Shaping a nanobody against SlmA

The target was SlmA, the nucleoid occlusion factor of Marinobacter nauticus. Its site was a mostly helical surface, with a hydrophobic patch bordered by polar and charged side chains.

Target sequence: MTNQKPSRRESILQALVELLQSDPGARITTAGLAKTVGVTEAALYRHFPSKRKMFEALIEFAEEAVFSRCQVILQEQEDVRVRLQQLSHLVLVFAERNPGLCCVLTGDALMGEDESLRKRASQFFERLETQIRQALKEGEIRQGLRPRTTAARGADFVMVFVEGRIQRFVRSSFLRLPTSDFDEAWGLVSEAVWG

Starting nanobody: QLQLQESGPGLVKPSETLSLTCTVSGGSIDLAFFSWGWIRQPPGKGLEWIGHIDQLGIRYYNPSLENRVTISVDTSKNQFSLKLSSVTAADTAVYYCARYGFLSDEVDHRGQGTLVTVSS

The two are predicted to dock like this:
């Protein structure tokens, strides 16, 4: 018997990402999810009225978790090079510790689901890119540290690195770790952005 | 069954550091959807939130204690810890470790508690 405590939503979402991680190609059913959590489907639907809402909640959670930490980095670090390094590392660490969420964010877990979910997932990466672009602009203004091209093009390049590492993680069935050789890889990215 | 168990010295001298560990069994602490933290109850008073930490290491501390509090996680041991520096008799309390729902910010599991007395 489980208590009807406030953390029921968290337990449902945790079970969902664990199922996505353990069987990425399997179709997740609400019956299967309810069984895993140890509740009825009716109890599941009291918290989430549809599978679409469950996936939306996963994306919203990933945004809250990552971007709350992004704000801390921006408050603690003034040097744009350190900011971008720590922001990039943060997202790759988050991906590495949350494989099931990566399947959602890449869209791999969204095949056959409501088409709007792919757009919703892409907004996570669009928001991250905006944060990186803004940090590059601020570094140019405050530190005189200009990208070799532009803030927008520098941000795009950093995003290719970050998203590429996450995609390789998912595509390799989580064998290619996103943080592999991060210091060396970042050195190459940093050189490309600033010289 | 998820269980949380506090451990550490029950007696701490004034000006020293109070150090407690929470050992979690029946579940992992490396979870995106939960946070881990500490609450205390001084004699004759209500419960006082000390702080908690999420999966990505964001720490939330009670402003009245934040200069003296450190919460740390050791995922390899499935443990998290509390250090409270420069203790006085006012820090005498029953200390509980707890799990919080990340979205709800409410306790869903709590340990049995351990009394820590600050005395010479």
């Amino acid at each position: 018997m489980t208590n009807q405590k406030p953390s029921r939503r968290e337990s449902i979402l945790q079970a969902l990402v664990e199922l996505l991680q353990s069987d990425p190609g399997a179709r997740i059913t609400t019956a299967g999810l309810a069984k895993t959590v140890g509740v009825t489907e009716a109890a599941l639907y009291r918290h989430f009225p549809s599978k679409r809402k469950m996936f939306e909640a996963l994306i919203e959670f990933a945004e809250e978790a990552v971007f709350s930490r992004c704000q801390v980095i921006l408050q603690e670090q003034e040097d744009v090079r350190v900011r971008l390094q720590q922001l990039s590392h943060l997202v790759l660490v988050f991906a590495e510790r949350n494989p099931g969420l990566c399947c959602v964010l890449t869209g791999d877990a969204l095949m056959g689901e409501d088409e709007s979910l792919r757009k919703r997932a892409s907004q996570f990466f669009e928001r991250l890119e905006t944060q990186i672009r803004q940090a590059l602009k601020e570094g140019e203004i405050r530190q005189g540290l200009r990208p070799r091209t532009t803030a927008a093009r520098g941000a795009d390049f950093v995003m290719v690195f970050v998203e590429g590492r996450i995609q390789r993680f998912v595509r390799s069935s989580f064998l290619r770790l996103p943080t592999s050789d991060f210091d060396e890889a970042w050195g190459l990215v940093s050189e490309a952005v600033w010289g | 069954q998820l269980q949380l168990q506090e451990s550490g010295p029950g007696l701490v001298k004034p000006s020293e550091t109070l150090s407690l560990t929470c050992t979690v069994s029946g579940g992992s602490i490396d979870l995106a959807f939960f946070s881990w933290g500490w609450i205390r109850q001084p004699p004759g008073k209500g419960l006082e939130w000390i702080g908690h930490i999420d999966q990505l290491g964001i720490r939330y501390y009670n402003p009245s204690l934040e200069n003296r509090v450190t919460i740390s996680v050791d995922t390899s041991k499935n443990q998290f810890s509390l250090k409270l520096s420069s203790v006085t008799a006012a820090d005498t309390a029953v200390y509980y470790c707890a799990r919080y729902g990340f979205l709800s910010d409410e306790v869903d599991h709590r340990g049995q508690g351990t009394l820590v007395t600050v005395s010479s």

All structures and outcomes here were computed predictions, not measurements. Numbering runs sequentially along each chain, not by an antibody scheme.

At the start, the binder's Phe33 in CDR1 lay against target Glu10, Leu13, Gln14, Val17, Leu58 and Phe61. CDR2 reached target Arg69, Phe94 and Arg97, while CDR3 ran past target Glu10 toward Ser7. Each mutant was made from, and compared with, the best design so far, called the template.

The first mutant changed Ile58 to Asn in CDR2, where the isoleucine had rested on target Ser68 and Arg69. It was predicted to be a far weaker binder than the template. No reliable pose emerged, so contacts could not explain the loss.

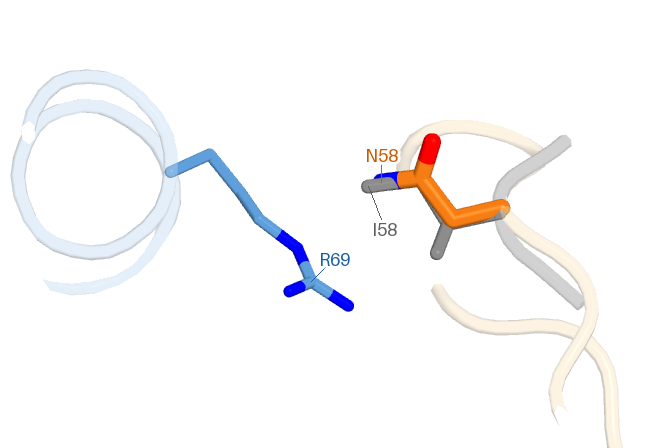
Ile58 to Asn near target Arg69, with the old binder laid onto the new pose, the old side chain gray, the new one orange and the target residue blue. In every panel, a dashed line is a polar contact in that particular model; the description keeps to bonds found in a majority of the models.

Gly101 in CDR3 only grazed target Ser7 and Glu10. After Gly101 to Lys, the binder was predicted to hold on far more loosely. Its placement was uncertain, but the loop may have needed glycine's small size or flexibility.

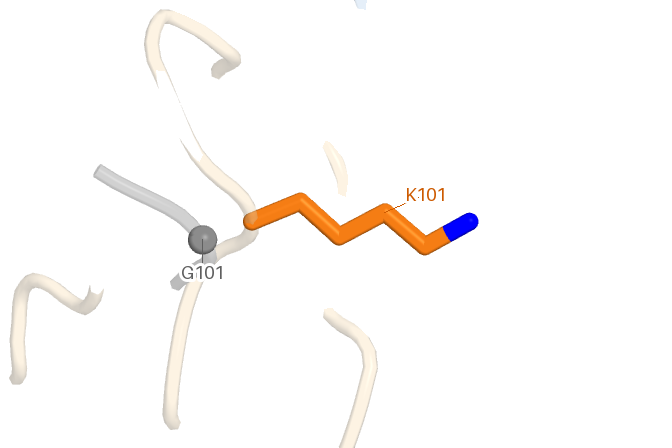
Gly101 to Lys, with the old binder laid onto the new pose and no target residue close enough to draw.

Next came Phe34 to Arg, Gly57 to Asp and Ile58 to Tyr. Phe34 had touched target Glu10, Gly57 had no steady partner, and Ile58 had met target Ser68 and Arg69. Predicted affinity decreased sharply. With no dependable pose, the blame could not be placed on any one change.

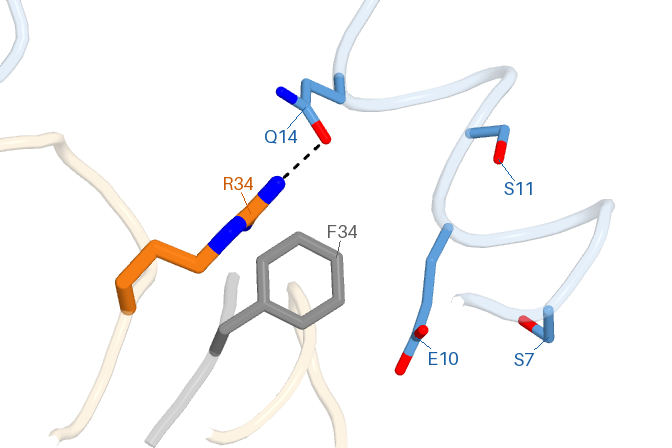
Phe34 to Arg, with target Ser7, Glu10, Ser11 and Gln14.

Phe102 to Tyr altered a CDR3 ring that lay on target Phe61 and Glu64. This mutant was modelled as a better binder and became the template. Tyr102 stayed on Phe61 and gained a backbone hydrogen bond to target Glu10, while binder Ala32 gained one to target Gln14. The more polar ring may have helped seat both loops.

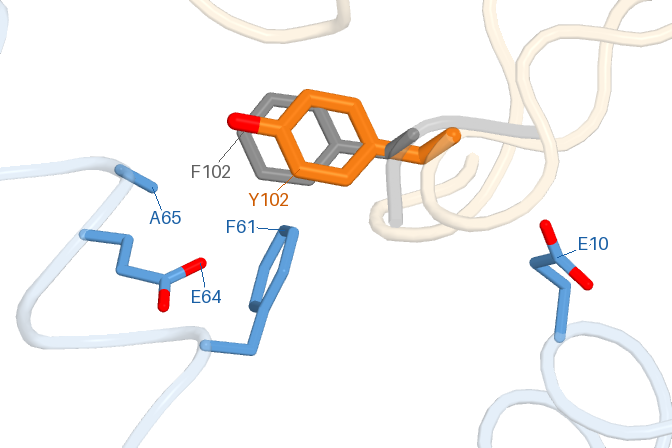
Phe102 to Tyr, with target Glu10, Phe61, Glu64 and Ala65.

Ala32 in CDR1 touched target Phe61, besides its backbone bond to Gln14. With Ala32 to Ile, affinity was expected to fall steeply. Isoleucine kept those contacts and added target Val17, Asn98 and Leu101, but binder Gln55 lost hydrogen bonds to target Arg97 and Asn98. The extra bulk probably displaced this polar anchor.

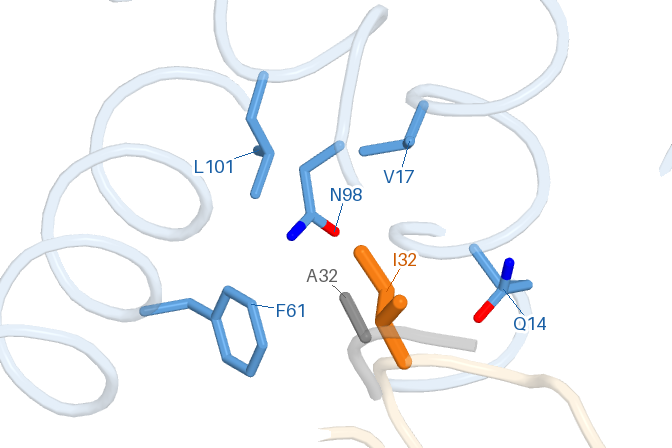
Ala32 to Ile, with target Gln14, Val17, Phe61, Asn98 and Leu101.

Asp108 to Ser replaced a CDR3 residue that lay against target Ser7 and hydrogen-bonded to it. The change weakened predicted binding. Ser108 only brushed target Pro6 and Ser7, and binder Leu56 left target Leu90. Other CDR3 residues formed bonds to Ser7, apparently without making up the loss.

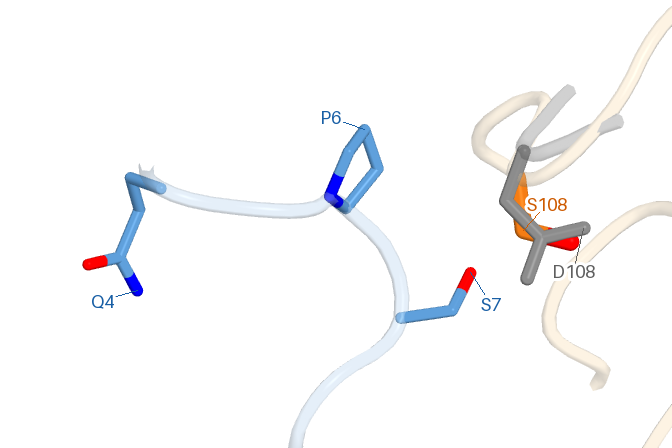
Asp108 to Ser, with target Gln4, Pro6 and Ser7.

Ile58 to Tyr was then made alone, at a position touching target Arg69. This mutant was predicted to be a stronger binder and became the template. Tyr58 also rested on Arg69, while binder Leu56 lost target Leu90. An aromatic ring can lie favorably against arginine, although the contacts did not clearly explain the gain.

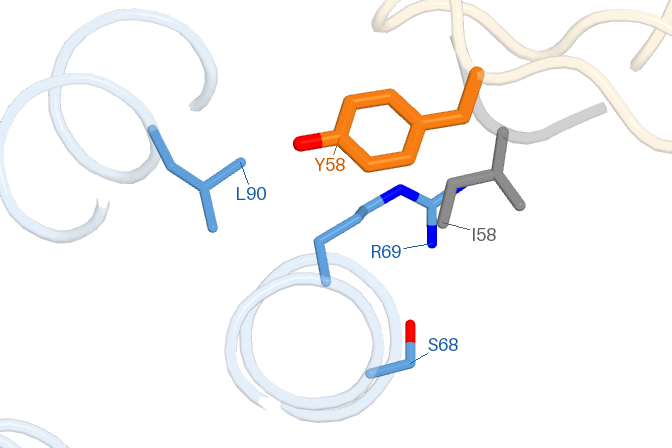
Ile58 to Tyr, with target Ser68, Arg69 and Leu90.

Leu31 to Ser, Ser104 to Trp and His109 to Asn came together. Leu31 had leaned on target Gln14, Ser104 had hydrogen-bonded to target Glu10, and His109 had skimmed target Gln4. Afterward, the modelled binder held on far more loosely. Ser31 bonded to Gln14, Trp104 covered target Arg9 and Glu10, and the Asn109 backbone bonded to target Asn3. However, binder Asp30 lost its salt bridge to target Arg97, and binder Ala32 lost its hold on Gln14 and Phe61, suggesting that CDR1 had been unseated.

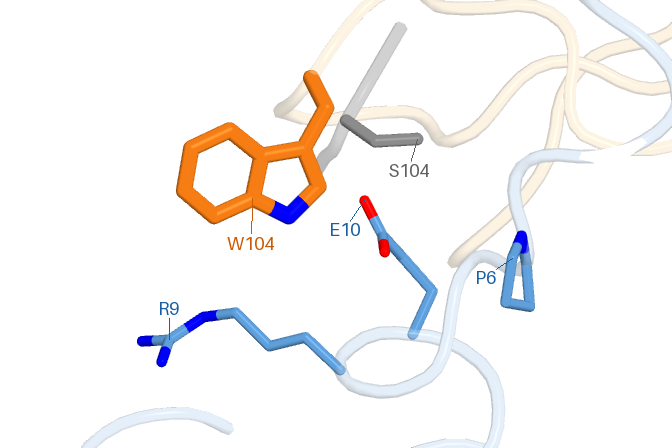
Ser104 to Trp, with target Pro6, Arg9 and Glu10.

Another mutant combined Phe34 to Tyr, Gln55 to Asn and Tyr102 to Phe. On the target, Phe34 had touched Glu10 and Gln14, Gln55 had bonded to Arg97 and Asn98, and Tyr102 had met Glu10, Phe61 and Glu64. Computed affinity decreased greatly. Those partners remained, and Tyr34 added a bond to the target Ser11 backbone, but Asn55 engaged Arg97 less fully. Binder Asp30 lost its salt bridge and binder Asp108 left target Ser7, so the cost may have been partly indirect.

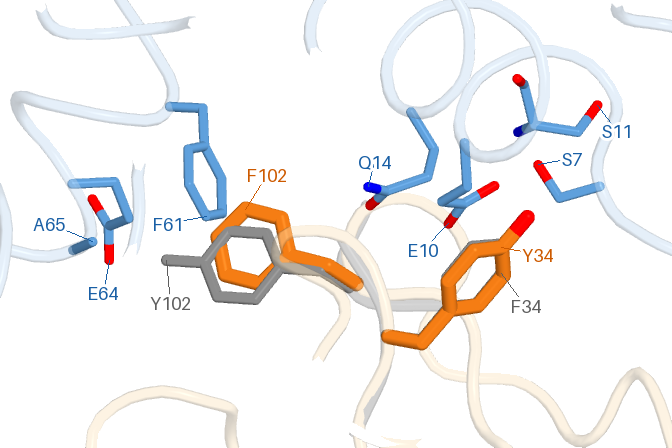
Phe34 to Tyr and Tyr102 to Phe, with target Glu10, Ser11, Gln14, Phe61 and Glu64.

Leu103 to Phe, Asp105 to Gly and Asp108 to Ser all fell in CDR3. Leu103 had lain on target Arg9 and Glu10, Asp105 had hardly reached Glu10, and Asp108 had bonded to target Ser7. The mutant was predicted to be about as good a binder as the template, which was retained. Phe103 additionally reached target Leu13, Gly105 had no stable contact, and Ser108 touched target Pro6. Added hydrophobic contact may have offset the loss of Asp108.

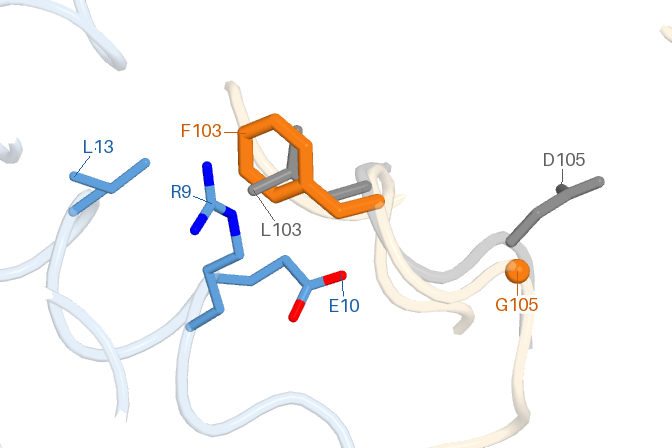
Leu103 to Phe and Asp105 to Gly, with target Arg9, Glu10 and Leu13.

Tyr58 to Ser, Ser104 to Asp and Asp108 to Ser replaced residues that contacted target Arg69, Glu10 and Ser7, respectively. With these changes, affinity was expected to hold roughly steady, and the template stayed. Ser58 hydrogen-bonded to Arg69. Asp104 bonded to Ser7 as Ser108 withdrew, perhaps a compensation, though it brought a negative charge close to Glu10.

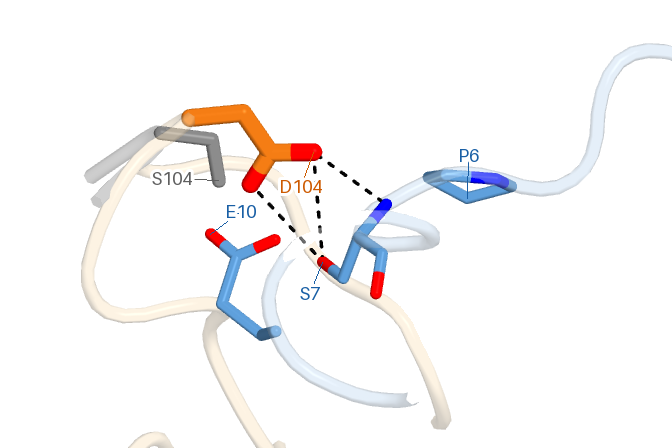
Ser104 to Asp, with target Pro6, Ser7 and Glu10.

Leu31 to Thr put a polar group where leucine had leaned on target Gln14. It weakened modelled binding. Thr31 hydrogen-bonded to Gln14, but the backbones of binder Ala32 and Phe33 stopped doing so, and binder Asp108 lost its bond to target Ser7. As with serine here, the hydroxyl may have competed with the CDR1 backbone for Gln14.

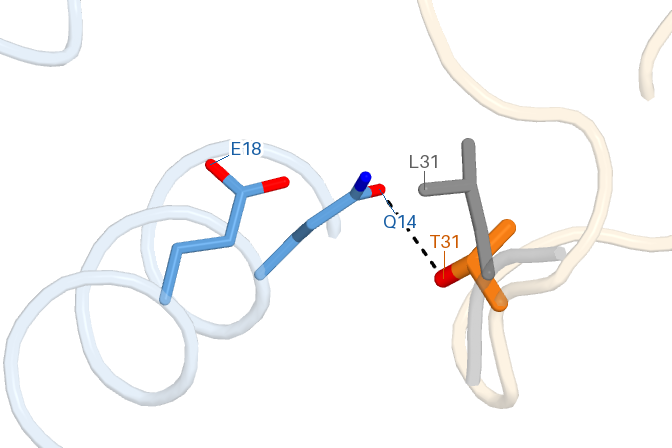
Leu31 to Thr, with target Gln14 and Glu18.

Tyr58 to Gly removed the ring lying on target Arg69. The mutant was predicted to be about equally effective and was not carried forward. Gly58 scarcely met Arg69, and CDR1 lost backbone bonds to target Gln14, but binder Leu56 settled against target Arg69 and Leu90. This neighbor may have filled in. Neither size nor polarity alone explained the results at position 58.

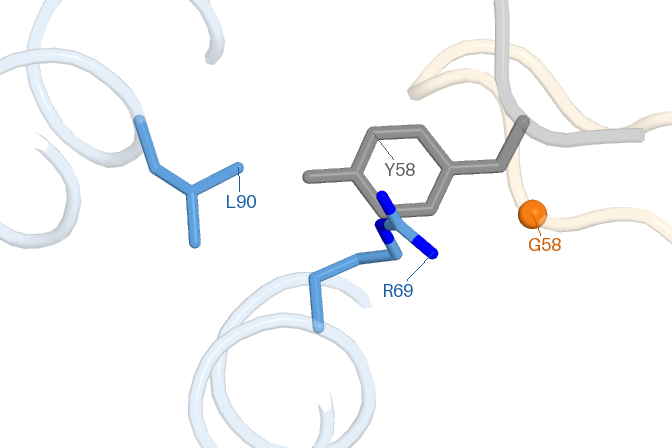
Tyr58 to Gly, with target Arg69 and Leu90.

Ser104 to Arg, Val107 to Asn and Asp108 to Thr followed. Ser104 had bonded to target Glu10 and Asp108 to target Ser7, while Val107 had no regular partner. After these changes, the predicted grip was far looser. Arg104 formed a salt bridge with target Glu64, Asn107 touched Ser7, and Thr108 bonded to target Thr2 and Asn3. Binder Phe34 left target Gln14, and binder Gln55 lost part of its hold on target Arg97, suggesting that the new contacts came with a poorer overall fit.

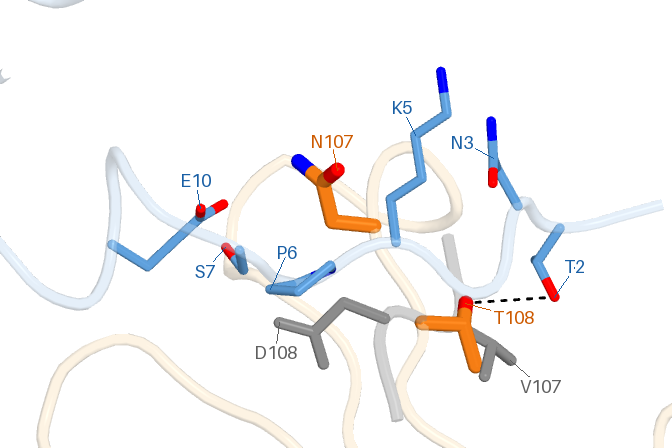
Asp108 to Thr and Val107 to Asn near target Thr2, Asn3 and Ser7, with the old binder laid onto the new pose.

Asp108 to Ser was made alone again, now alongside Tyr58, replacing the aspartate bonded to target Ser7. Predicted affinity decreased slightly. Ser108 made only glancing contact, while binder Gly101 and Ser104 bonded to Ser7, probably as partial substitutes.

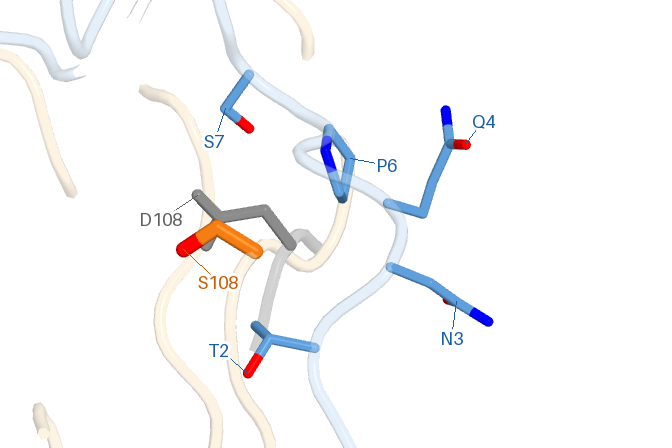
Asp108 to Ser, with target Thr2, Asn3, Gln4, Pro6 and Ser7.

The next mutant carried Asp30 to Asn, Leu103 to Tyr and Ser104 to Asp. Asp30 had formed the salt bridge with target Arg97, Leu103 had lain on target Arg9 and Glu10, and Ser104 had bonded to Glu10. It was modelled as a slightly better binder and became the template. Asn30 bonded to the Arg97 backbone, Tyr103 extended to target Leu13, and Asp104 sat near the like charge of Glu10. The ring's wider reach may have outweighed that repulsion, but no change was tested alone.

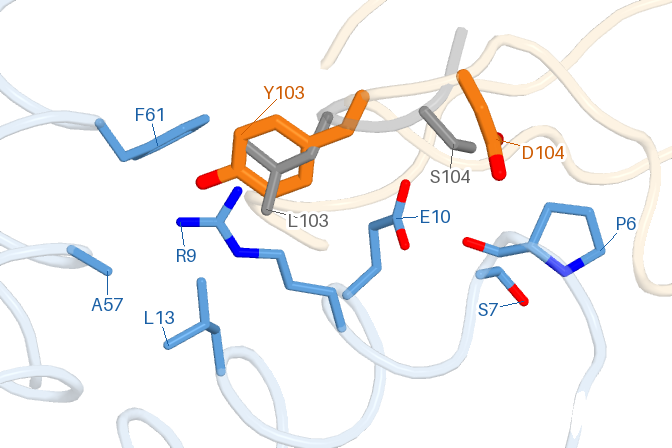
Leu103 to Tyr and Ser104 to Asp, with target Ser7, Arg9, Glu10 and Leu13.

Leu31 to Val, Gln55 to Asn and Asp108 to Ser were then combined. Leu31 had touched target Gln14, Gln55 had bonded to target Arg97 and Asn98, and Asp108 now merely rested on target Ser7. With these changes, affinity was expected to rise, and the mutant became the template. Val31 and Asn55 kept the same partners, while binder Asp104 gained hydrogen bonds to Ser7 as Ser108 drew back. Asp104 may have made Asp108 dispensable, though no single change could be credited.

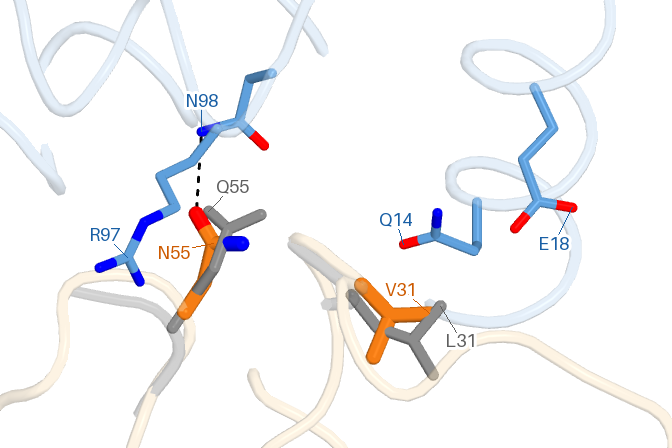
Gln55 to Asn and Leu31 to Val, with target Gln14, Glu18, Arg97 and Asn98.

Phe34 to Tyr, Tyr58 to Gly and Asp104 to Ser were made together. On the target, Phe34 had covered Ser7, Glu10, Ser11 and Gln14, Tyr58 had rested on Arg69, and Asp104 had bonded to Ser7 and Glu10. The combination weakened predicted binding. Tyr34 bonded to the Ser11 backbone, Gly58 hardly reached Arg69, and Ser104 bonded to Glu10. Positions 34 and 104 both let go of Ser7, which plausibly cost more than relieving the charge repulsion gained.

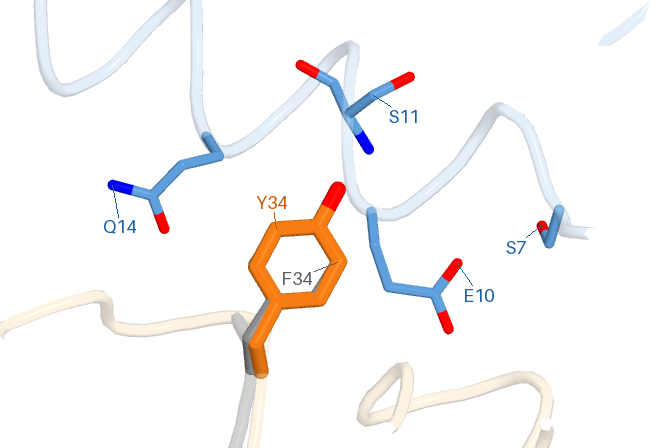
Phe34 to Tyr, with target Ser7, Glu10, Ser11 and Gln14.

The best design therefore carried Asp30 to Asn, Leu31 to Val, Gln55 to Asn, Ile58 to Tyr, Phe102 to Tyr, Leu103 to Tyr, Ser104 to Asp and Asp108 to Ser. It was predicted to bind far better than the start, with a confidently modelled interface.

Final nanobody: QLQLQESGPGLVKPSETLSLTCTVSGGSINVAFFSWGWIRQPPGKGLEWIGHIDNLGYRYYNPSLENRVTISVDTSKNQFSLKLSSVTAADTAVYYCARYGYYDDEVSHRGQGTLVTVSS

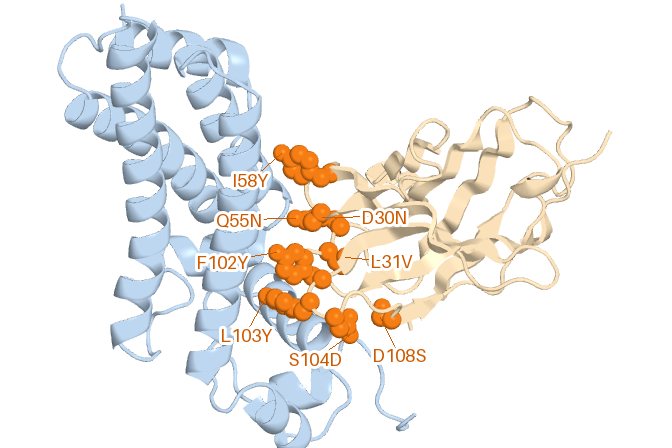
The final complex, with the target pale blue, the binder pale orange and side chains that differ from the start as orange spheres.

Overall, the predictions favored a binder with Phe33, which was never varied, on the target's hydrophobic patch of Leu13, Val17, Leu58 and Phe61. Around it they favored nonpolar valine or leucine at 31, small alanine at 32 and phenylalanine at 34, with the CDR1 backbone bonded to target Gln14. In CDR2, an amide at 55 held target Arg97 and Asn98, Leu56 covered target Val93 and Phe94, and tyrosines at 58 and 60 met target Arg69, although the ring at 58 was replaceable. In CDR3, they favored glycine at 101, tyrosines at 102 and 103 with backbones bonded to target Glu10, and an aspartate at 104 or 108 to engage target Ser7. They disfavored a hydroxyl at 31, bulk at 32, asparagine at 58, lysine at 101, and new contacts that pulled the binder from its anchors at target Gln14, Arg97 and Asn98.